Student: The nanobody covers a largely acidic loop and the adjoining helix of its target, a ferredoxin from Bacteroidota.

The target sequence is: MGQITIENLNNKEISNTDNSKSVLDIIHESGIDWMHACGKKGRCTTCKIIVVEGADQLSPIEETEQLLFDAGKLQSGERVACQAKLLGDVKVRVADKNKFPHMTYTA

The starting nanobody is: QLQLVESGGGLVQAGGSMRLSCAASGSIVYYLMGWHRQAPGKQRELVAAIYAGRTSYDDSVKGRFTISRDNTKNTVYLQMNSLKVEDTAVYYCARLLGRKYRGTYWGQGTQVTVSS

Here is the predicted structure of the unmutated complex.
């Protein structure tokens, strides 16, 4: 069982017991808007999460995500939510440039 | 670019123990890490892999070898107990990518020789 805490959405907690869903799918299924400009294909960074805690509780980086790191599009501490799966408890933040104007964030 | 440096190899008698270390020049927290070995005349084979607290082992070493990691030191370990002559090989540390365990960075290797 894993839990996602979104720190700058008032520490919103999302629990997941389903096996192979991406972090992005878990967030969306809980009713939370999150950017995904490339349609969850791992070709962009609009669905990135800033990992605050639990870095090793996300699935390891695979080929598609590594290409974004190699291109300099992801920095240390960032992951692409559509490519990462939840293995345990994590705390993440929404990046400033990926915030939606219709949502209220707590920092 | 990531550099991996193995240490701890050498000569040991059958039945003995040895601990290998692999120091990484950068963060490895998000990556599968593993140990491979290559015996003379044989292909390099995966011995053990680790991500977070999850491990996997080749059947020939299960129960005798333990892989572990310390992400704060960017170091991976291989504890080898009950060593057999058949364990003689050059042992390589690797950063692995994906479920196919493709090695993307490799150390230079450390020789382990088990004598009877």
């Amino acid at each position: 069982m894993g839990q996602i805490t979104i720190e700058n959405l008032n520490n919103k907690e999302i629990s997941n017991t389903d096996n192979s869903k991406s972090v992005l799918d878990i967030i969306h299924e809980s009713g939370i808007d999150w950017m995904h400009a490339c349609g969850k294909k791992g070709r962009c960074t609009t669905c990135k999460i800033i990992v605050v805690e639990g870095a090793d509780q996300l699935s390891p980086i695979e080929e598609t995500e590594q290409l974004l790191f190699d291109a300099g599009k992801l920095q240390s501490g960032e992951r692409v939510a559509c490519q990462a799966k939840l293995l345990g408890d994590v705390k993440v933040r929404v990046a400033d440039k990926n915030k939606f104007p219709h949502m209220t964030y707590t920092a | 670019q990531l550099q991996l440096v193995e240490s701890g190899g050498g000569l040991v008698q059958a039945g003995g123990s040895m601990r290998l270390s692999c120091a990484a020049s950068g963060s490895i927290v998000y990556y599968l890490m593993g140990w491979h070995r290559q015996a003379p005349g044989k292909q390099r084979e995966l011995v053990a892999a680790i991500y977070a607290g999850r491990t996997s082992y080749d059947d020939s070493v299960k129960g005798r070898f333990t892989i572990s990691r310390d992400n704060t030191k960017n170091t991976v370990y291989l504890q080898m107990n009950s060593l057999k002559v058949e364990d003689t090989a050059v042992y390589y540390c690797a950063r692995l990518l994906g479920r196919k365990y493709r090695g993307t960075y490799w150390g230079q290797g450390t020789q382990v020789t088990v004598s009877s």

How should I read the designs?

Tutor: The structures and binding effects all come from computation, not from experiment. Each design makes one substitution in the binder and is compared with the current lead, initially the starting sequence. Numbering runs sequentially along each chain, with no antibody scheme.

Student: What about Val29 to Tyr, in the binding loop CDR1? The valine rests against target Ala55 and Asp56.

Tutor: That is predicted to be damaging. The model cannot place this design confidently, so its contacts are unknown. The ring may be too bulky for a spot that suits valine.

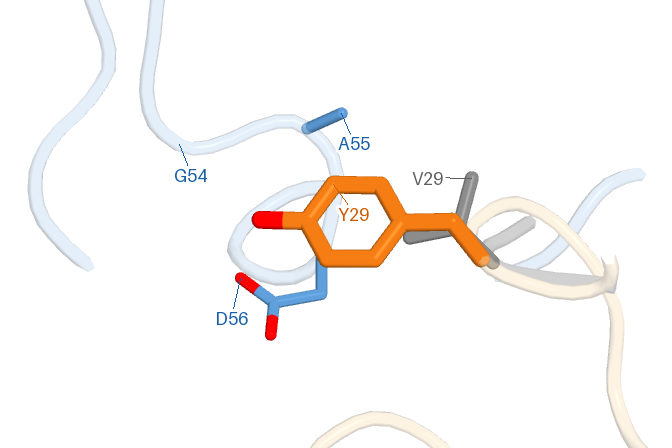
Val29 to Tyr near target Ala55 and Asp56, with the old side chain gray, the new one orange and target residues blue. Dashes in these pictures mark polar contacts in a single prediction; the text follows the consensus of the predictions, so the two can differ.

Student: And Tyr51 to Arg, in CDR2? The tyrosine lies against target Ser59 and Pro60 and hydrogen-bonds to the backbone of Leu58.

Tutor: This design is less likely to bind, by the model. No reliable binding geometry emerges. Flexible, charged arginine is probably a poor replacement for a ring lying against proline.

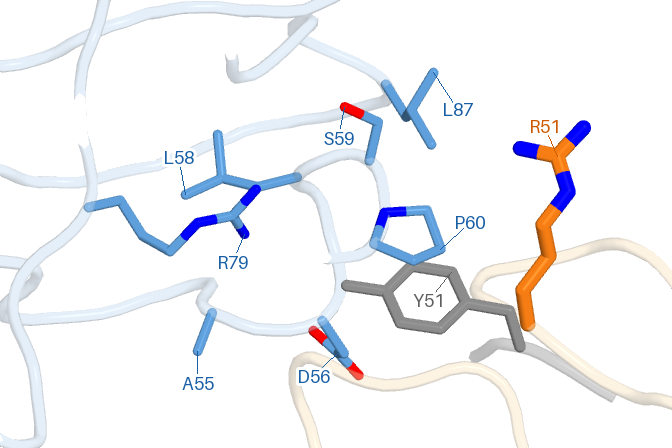
Tyr51 to Arg, with target Leu58, Ser59 and Pro60.

Student: In CDR3, Lys100 has no lasting contact with the target. What does Lys100 to Ser do?

Tutor: It gives a predicted gain and becomes the current lead. Serine hydrogen-bonds to target Glu63. Nearby, binder Gly98 forms a backbone-to-backbone hydrogen bond with target Ile61, and binder Arg99 meets target Glu62. A short side chain may let the loop settle closer.

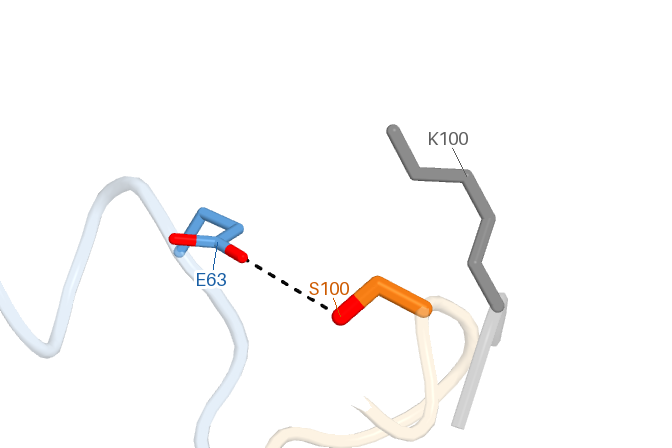
Lys100 to Ser beside target Glu63.

Student: What about Leu97 to Tyr? This CDR3 leucine nestles against target Glu62, Glu63 and Gln66.

Tutor: A predicted loss. Tyrosine keeps the glutamates but misses Gln66. Binder Gly98 trades its bond with target Ile61 for one with Glu62, and binder Arg99 and Ser100 lose their contacts. The larger ring seems to displace the loop.

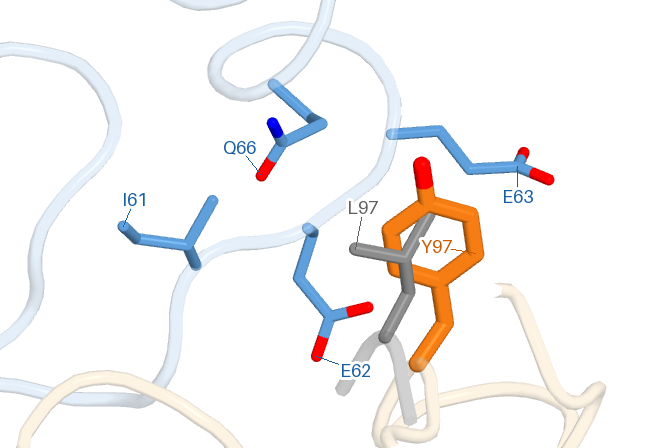
Leu97 to Tyr among target Ile61, Glu62, Glu63 and Gln66.

Student: In CDR1, Tyr31 touches target Ile61 and Gln66, hydrogen-bonding to the latter. How does Tyr31 to Asn fare?

Tutor: It is predicted to be severely damaging, and the binder's placement becomes uncertain. Asparagine can form hydrogen bonds, but probably lacks the reach and surface to span those residues.

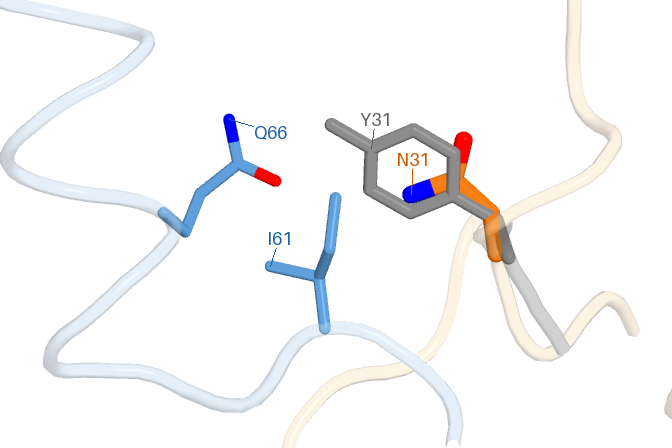
Tyr31 to Asn, with target Ile61 and Gln66.

Student: And Leu97 to Asn, replacing the leucine against target Glu62, Glu63 and Gln66?

Tutor: By the model, that design is far less likely to bind, and it has no dependable docked structure. Those polar target side chains have hydrocarbon stems, which leucine presumably covers better than a small amide can.

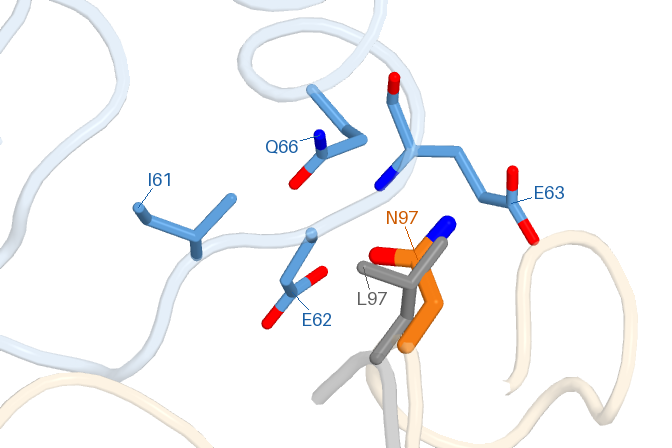
Leu97 to Asn, laid onto the earlier design's pose, with target Ile61, Glu62, Glu63 and Gln66.

Student: Binder Ser100 hydrogen-bonds to target Glu63. What happens with Ser100 to Arg?

Tutor: The result is a predicted loss. Despite its positive charge, arginine finds no stable partner. Binder Leu32 gains contact with target Pro60, but binder Gly98 and Arg99 let go of target Ile61 and Glu62. As with lysine, a long side chain may hinder the loop's approach.

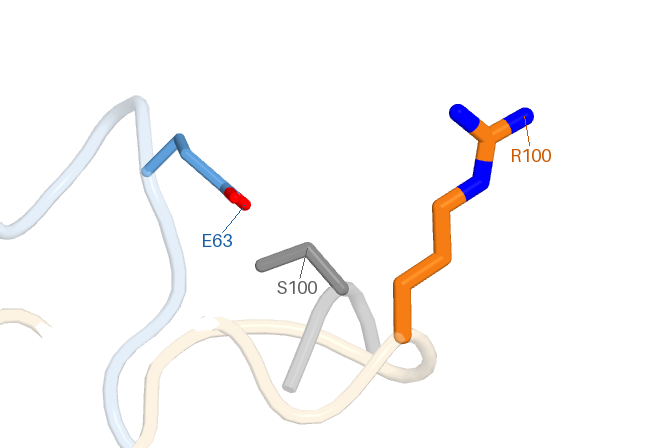
Ser100 to Arg beside target Glu63.

Student: What about Tyr51 to Phe? In the current lead, the tyrosine covers target Leu58, Ser59 and Pro60 and bonds to the Leu58 backbone.

Tutor: That brings a large predicted loss. Phenylalanine covers the same residues and also target Asp56, but the hydrogen bond is gone. Since only the hydroxyl is removed, that group appears important when a ring occupies this spot.

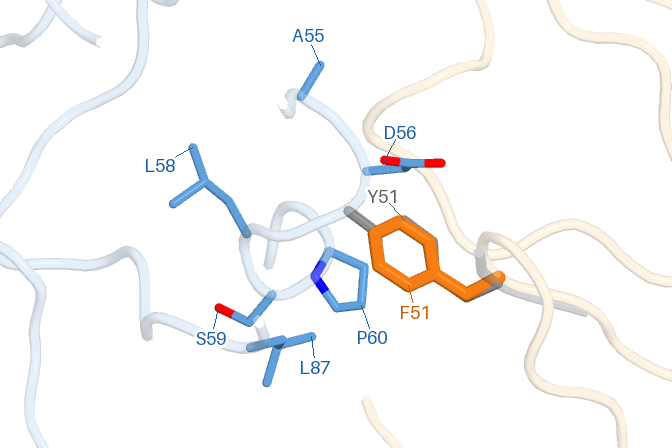
Tyr51 to Phe, with target Asp56, Leu58, Ser59 and Pro60.

Student: And Tyr51 to Met, on that same stretch of target loop?

Tutor: It too is predicted to be strongly damaging. Methionine touches only target Pro60, as binder Leu32 now does, while binder Ala52, Gly98 and Arg99 lose their contacts. A flexible hydrophobic chain apparently cannot replace the ring and its hydroxyl.

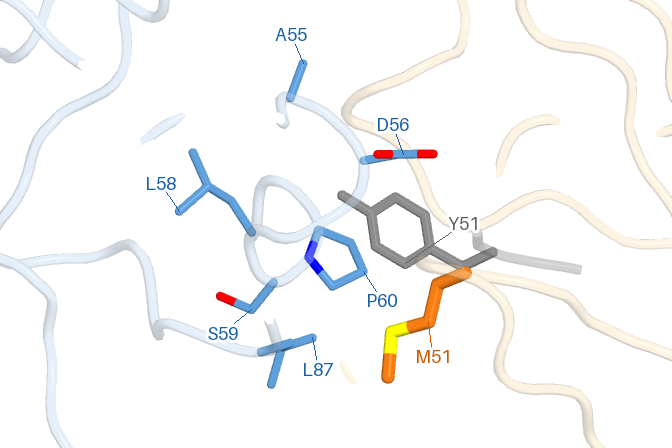
Tyr51 to Met near target Leu58, Ser59 and Pro60.

Student: Next door, binder Ala52 sits against target Asp56. What does Ala52 to Asn do?

Tutor: The design is much less likely to bind, by the model. Asparagine still touches target Asp56 and hydrogen-bonds to its backbone and to Gln57, while binder Leu32 meets target Pro60. However, binder Gly98, Arg99 and Ser100 lose their contacts. The new bonds may come at the cost of seating CDR3.

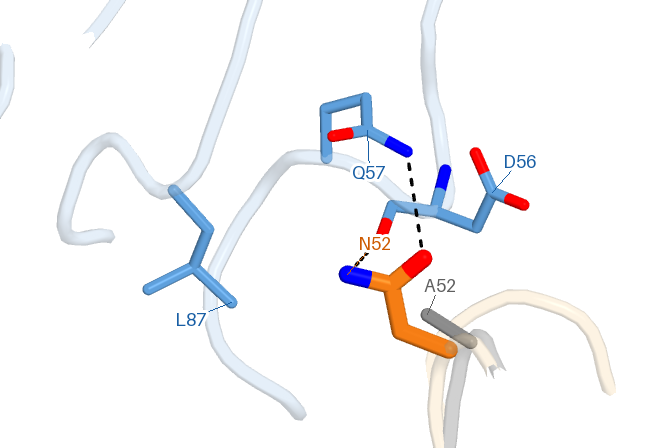
Ala52 to Asn, with target Asp56, Gln57 and Leu87.

Student: Gly103, in CDR3, makes no persistent target contact. What about Gly103 to Pro?

Tutor: This is predicted to be advantageous, so Pro103 joins Ser100 in the current lead. Proline has no regular target partner either, but binder Arg95 gains a hydrogen bond to target Gln66, while Ser100 loses its bond to target Glu63. Proline restricts the backbone and may steady a useful loop shape. The serine's bond itself seems dispensable.

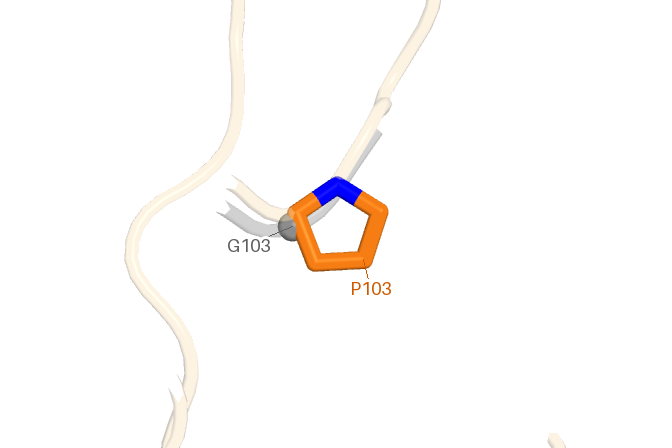
Gly103 to Pro, with no target residue near enough to draw.

Student: How about Tyr31 to Ile, where the tyrosine meets target Ile61 and bonds to Gln66?

Tutor: A large predicted loss, with no trustworthy arrangement of the complex. Isoleucine is shorter and has no hydroxyl, which suggests that hydrophobicity alone is insufficient here.

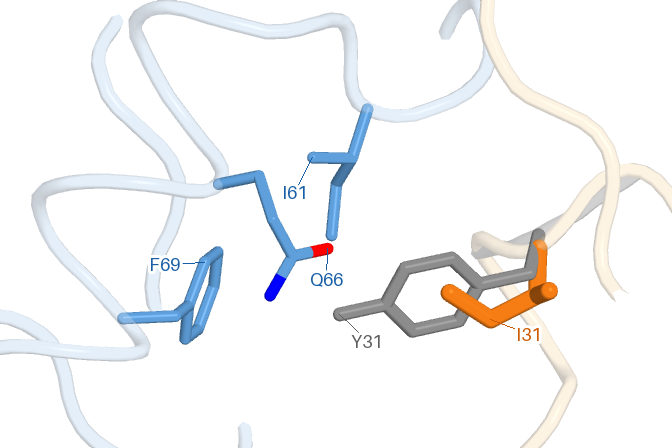
Tyr31 to Ile near target Ile61, Gln66 and Phe69.

Student: Binder Gly98 bonds through its backbone to the backbone of target Ile61. What follows from Gly98 to Tyr?

Tutor: The substitution is predicted to be highly damaging. The ring rests on target Pro60, but the backbone bond disappears. So do binder Arg95's bond to target Gln66 and a salt bridge from binder Arg99 to target Glu62. Glycine's small size and backbone freedom probably permit the close approach.

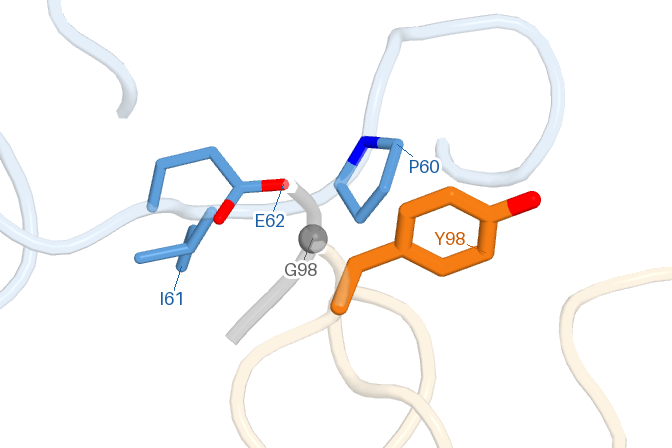
Gly98 to Tyr, with target Pro60, Ile61 and Glu62.

Student: And Tyr51 to Ile, replacing the ring along target Leu58 to Pro60?

Tutor: By the model, binding is less likely. Isoleucine reaches only Pro60. Binder Leu32 also touches that proline and binder Asn71 bonds to target Asp56, but binder Ala52 and Arg95 lose their contacts. The additions apparently do not make up for tyrosine's broader fit and hydrogen bond.

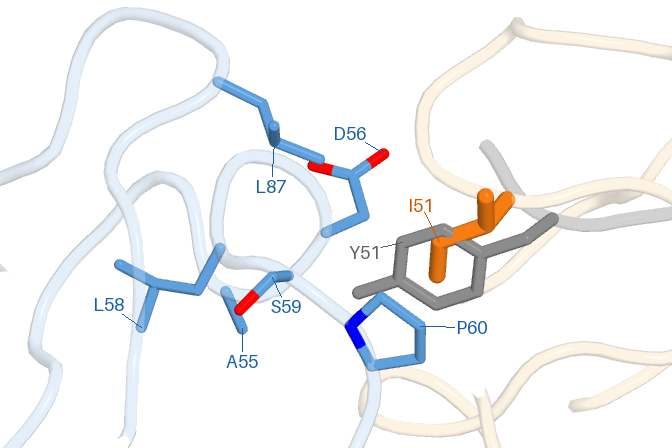
Tyr51 to Ile beside target Asp56, Leu58, Ser59 and Pro60.

Student: What about Tyr31 to Glu, at the contact with target Ile61 and Gln66?

Tutor: The predicted loss is large. Glutamate only grazes Ile61. Binder Val29 parts from target Ala55, and binder Tyr30 loses its backbone bond with target Ile61. A carboxylate probably fits poorly against that hydrophobic residue, loosening the neighboring part of CDR1.

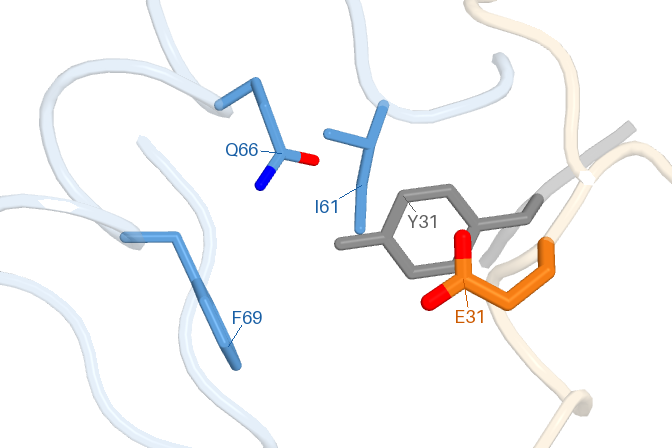
Tyr31 to Glu, with target Ile61, Gln66 and Phe69.

Student: Binder Tyr30 lies against target Ala55, Ile61 and Arg79, and has that backbone bond with Ile61. What does Tyr30 to Glu do?

Tutor: It is more likely to bind, by the model, and becomes the current lead, retaining Ser100 and Pro103. Glutamate keeps the backbone bond and the contacts with target Ala55 and Ile61, but no longer touches Arg79. No salt bridge appears, and the contacts do not explain the gain.

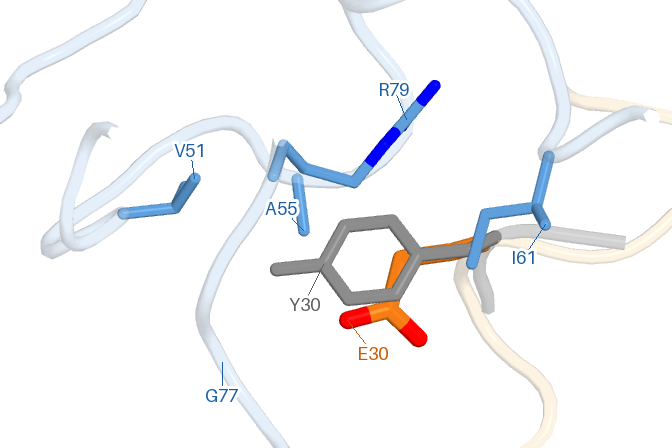
Tyr30 to Glu among target Ala55, Ile61, Gly77 and Arg79.

Student: And Tyr31 to Phe? The tyrosine still touches target Ile61 and hydrogen-bonds to Gln66.

Tutor: That is predicted to be very damaging. The ring contacts target Ile61 and Phe69 but leaves Gln66. Elsewhere, binder Ser27 bonds to target Ser76, binder Glu30 bonds to the backbone of target Gly77, and binder Arg95 forms a salt bridge with target Asp70. These fail to compensate, suggesting that the hydroxyl's bond to Gln66 helps position the binder.

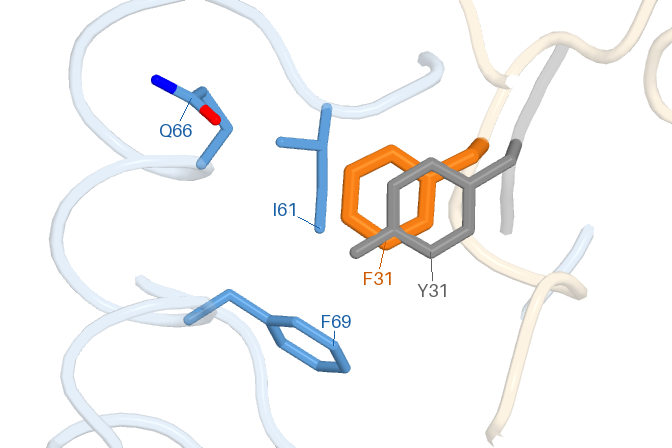
Tyr31 to Phe beside target Ile61, Gln66 and Phe69.

Student: What about Tyr51 to Ser? The tyrosine now covers target Asp56, Ser59 and Pro60, still bonding to the Leu58 backbone.

Tutor: It gives a predicted loss. Serine touches only target Pro60, and binder Leu97 loses contact with target Glu62. Serine has a hydroxyl, but is probably too short to deliver it to the same place.

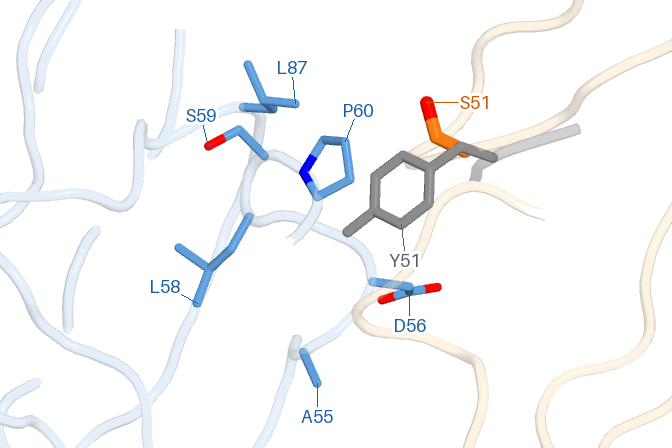
Tyr51 to Ser, with target Asp56, Leu58, Ser59 and Pro60.

Student: Which design ranks highest overall?

Tutor: The one combining Tyr30 to Glu, Lys100 to Ser and Gly103 to Pro. It shows a large predicted gain over the start, and its interface is modelled with confidence.

Its sequence is: QLQLVESGGGLVQAGGSMRLSCAASGSIVEYLMGWHRQAPGKQRELVAAIYAGRTSYDDSVKGRFTISRDNTKNTVYLQMNSLKVEDTAVYYCARLLGRSYRPTYWGQGTQVTVSS

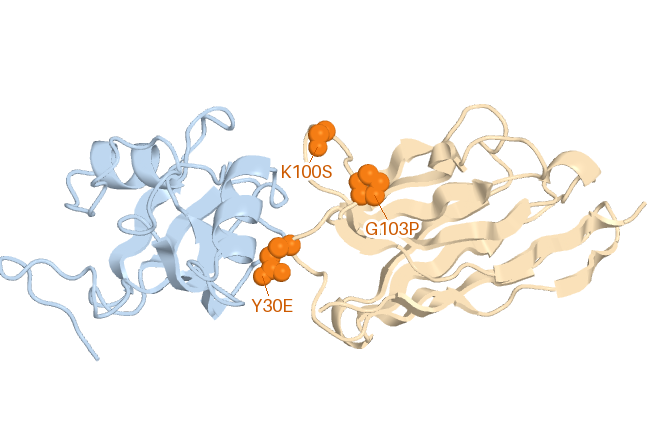
The whole final complex, with the target pale blue, the binder pale orange and the side chains that differ from the start as orange spheres.

Student: So what does this target want from a binder?

Tutor: The predictions favor tyrosine at binder positions 31 and 51, each pairing a ring with a hydrogen bond. Tyr31 rests on target Ile61 and bonds to Gln66, while Tyr51 lies over target Ser59 and Pro60 and bonds to the Leu58 backbone. Every replacement tried at either position is a predicted loss, even phenylalanine.

Around them, the model prefers modest nonpolar side chains: binder Val29 and Ala52 by target Asp56, and binder Leu97 across target Glu62, Glu63 and Gln66. Binder Glu30 and Gly98 hold target Ile61 through backbone hydrogen bonds, and both are favored over tyrosine. In CDR3, a small serine at 100 and a proline at 103 are preferred, probably for loop shape, while binder Arg95 bonds to target Gln66 and binder Arg102 forms a salt bridge with target Glu63. Those arginines are never varied, so their importance is untested.

The predictions argue against bulky rings at binder positions 29, 97 and 98, asparagine at 52 or 97, and long positive side chains at 100, even though the target surface is acidic.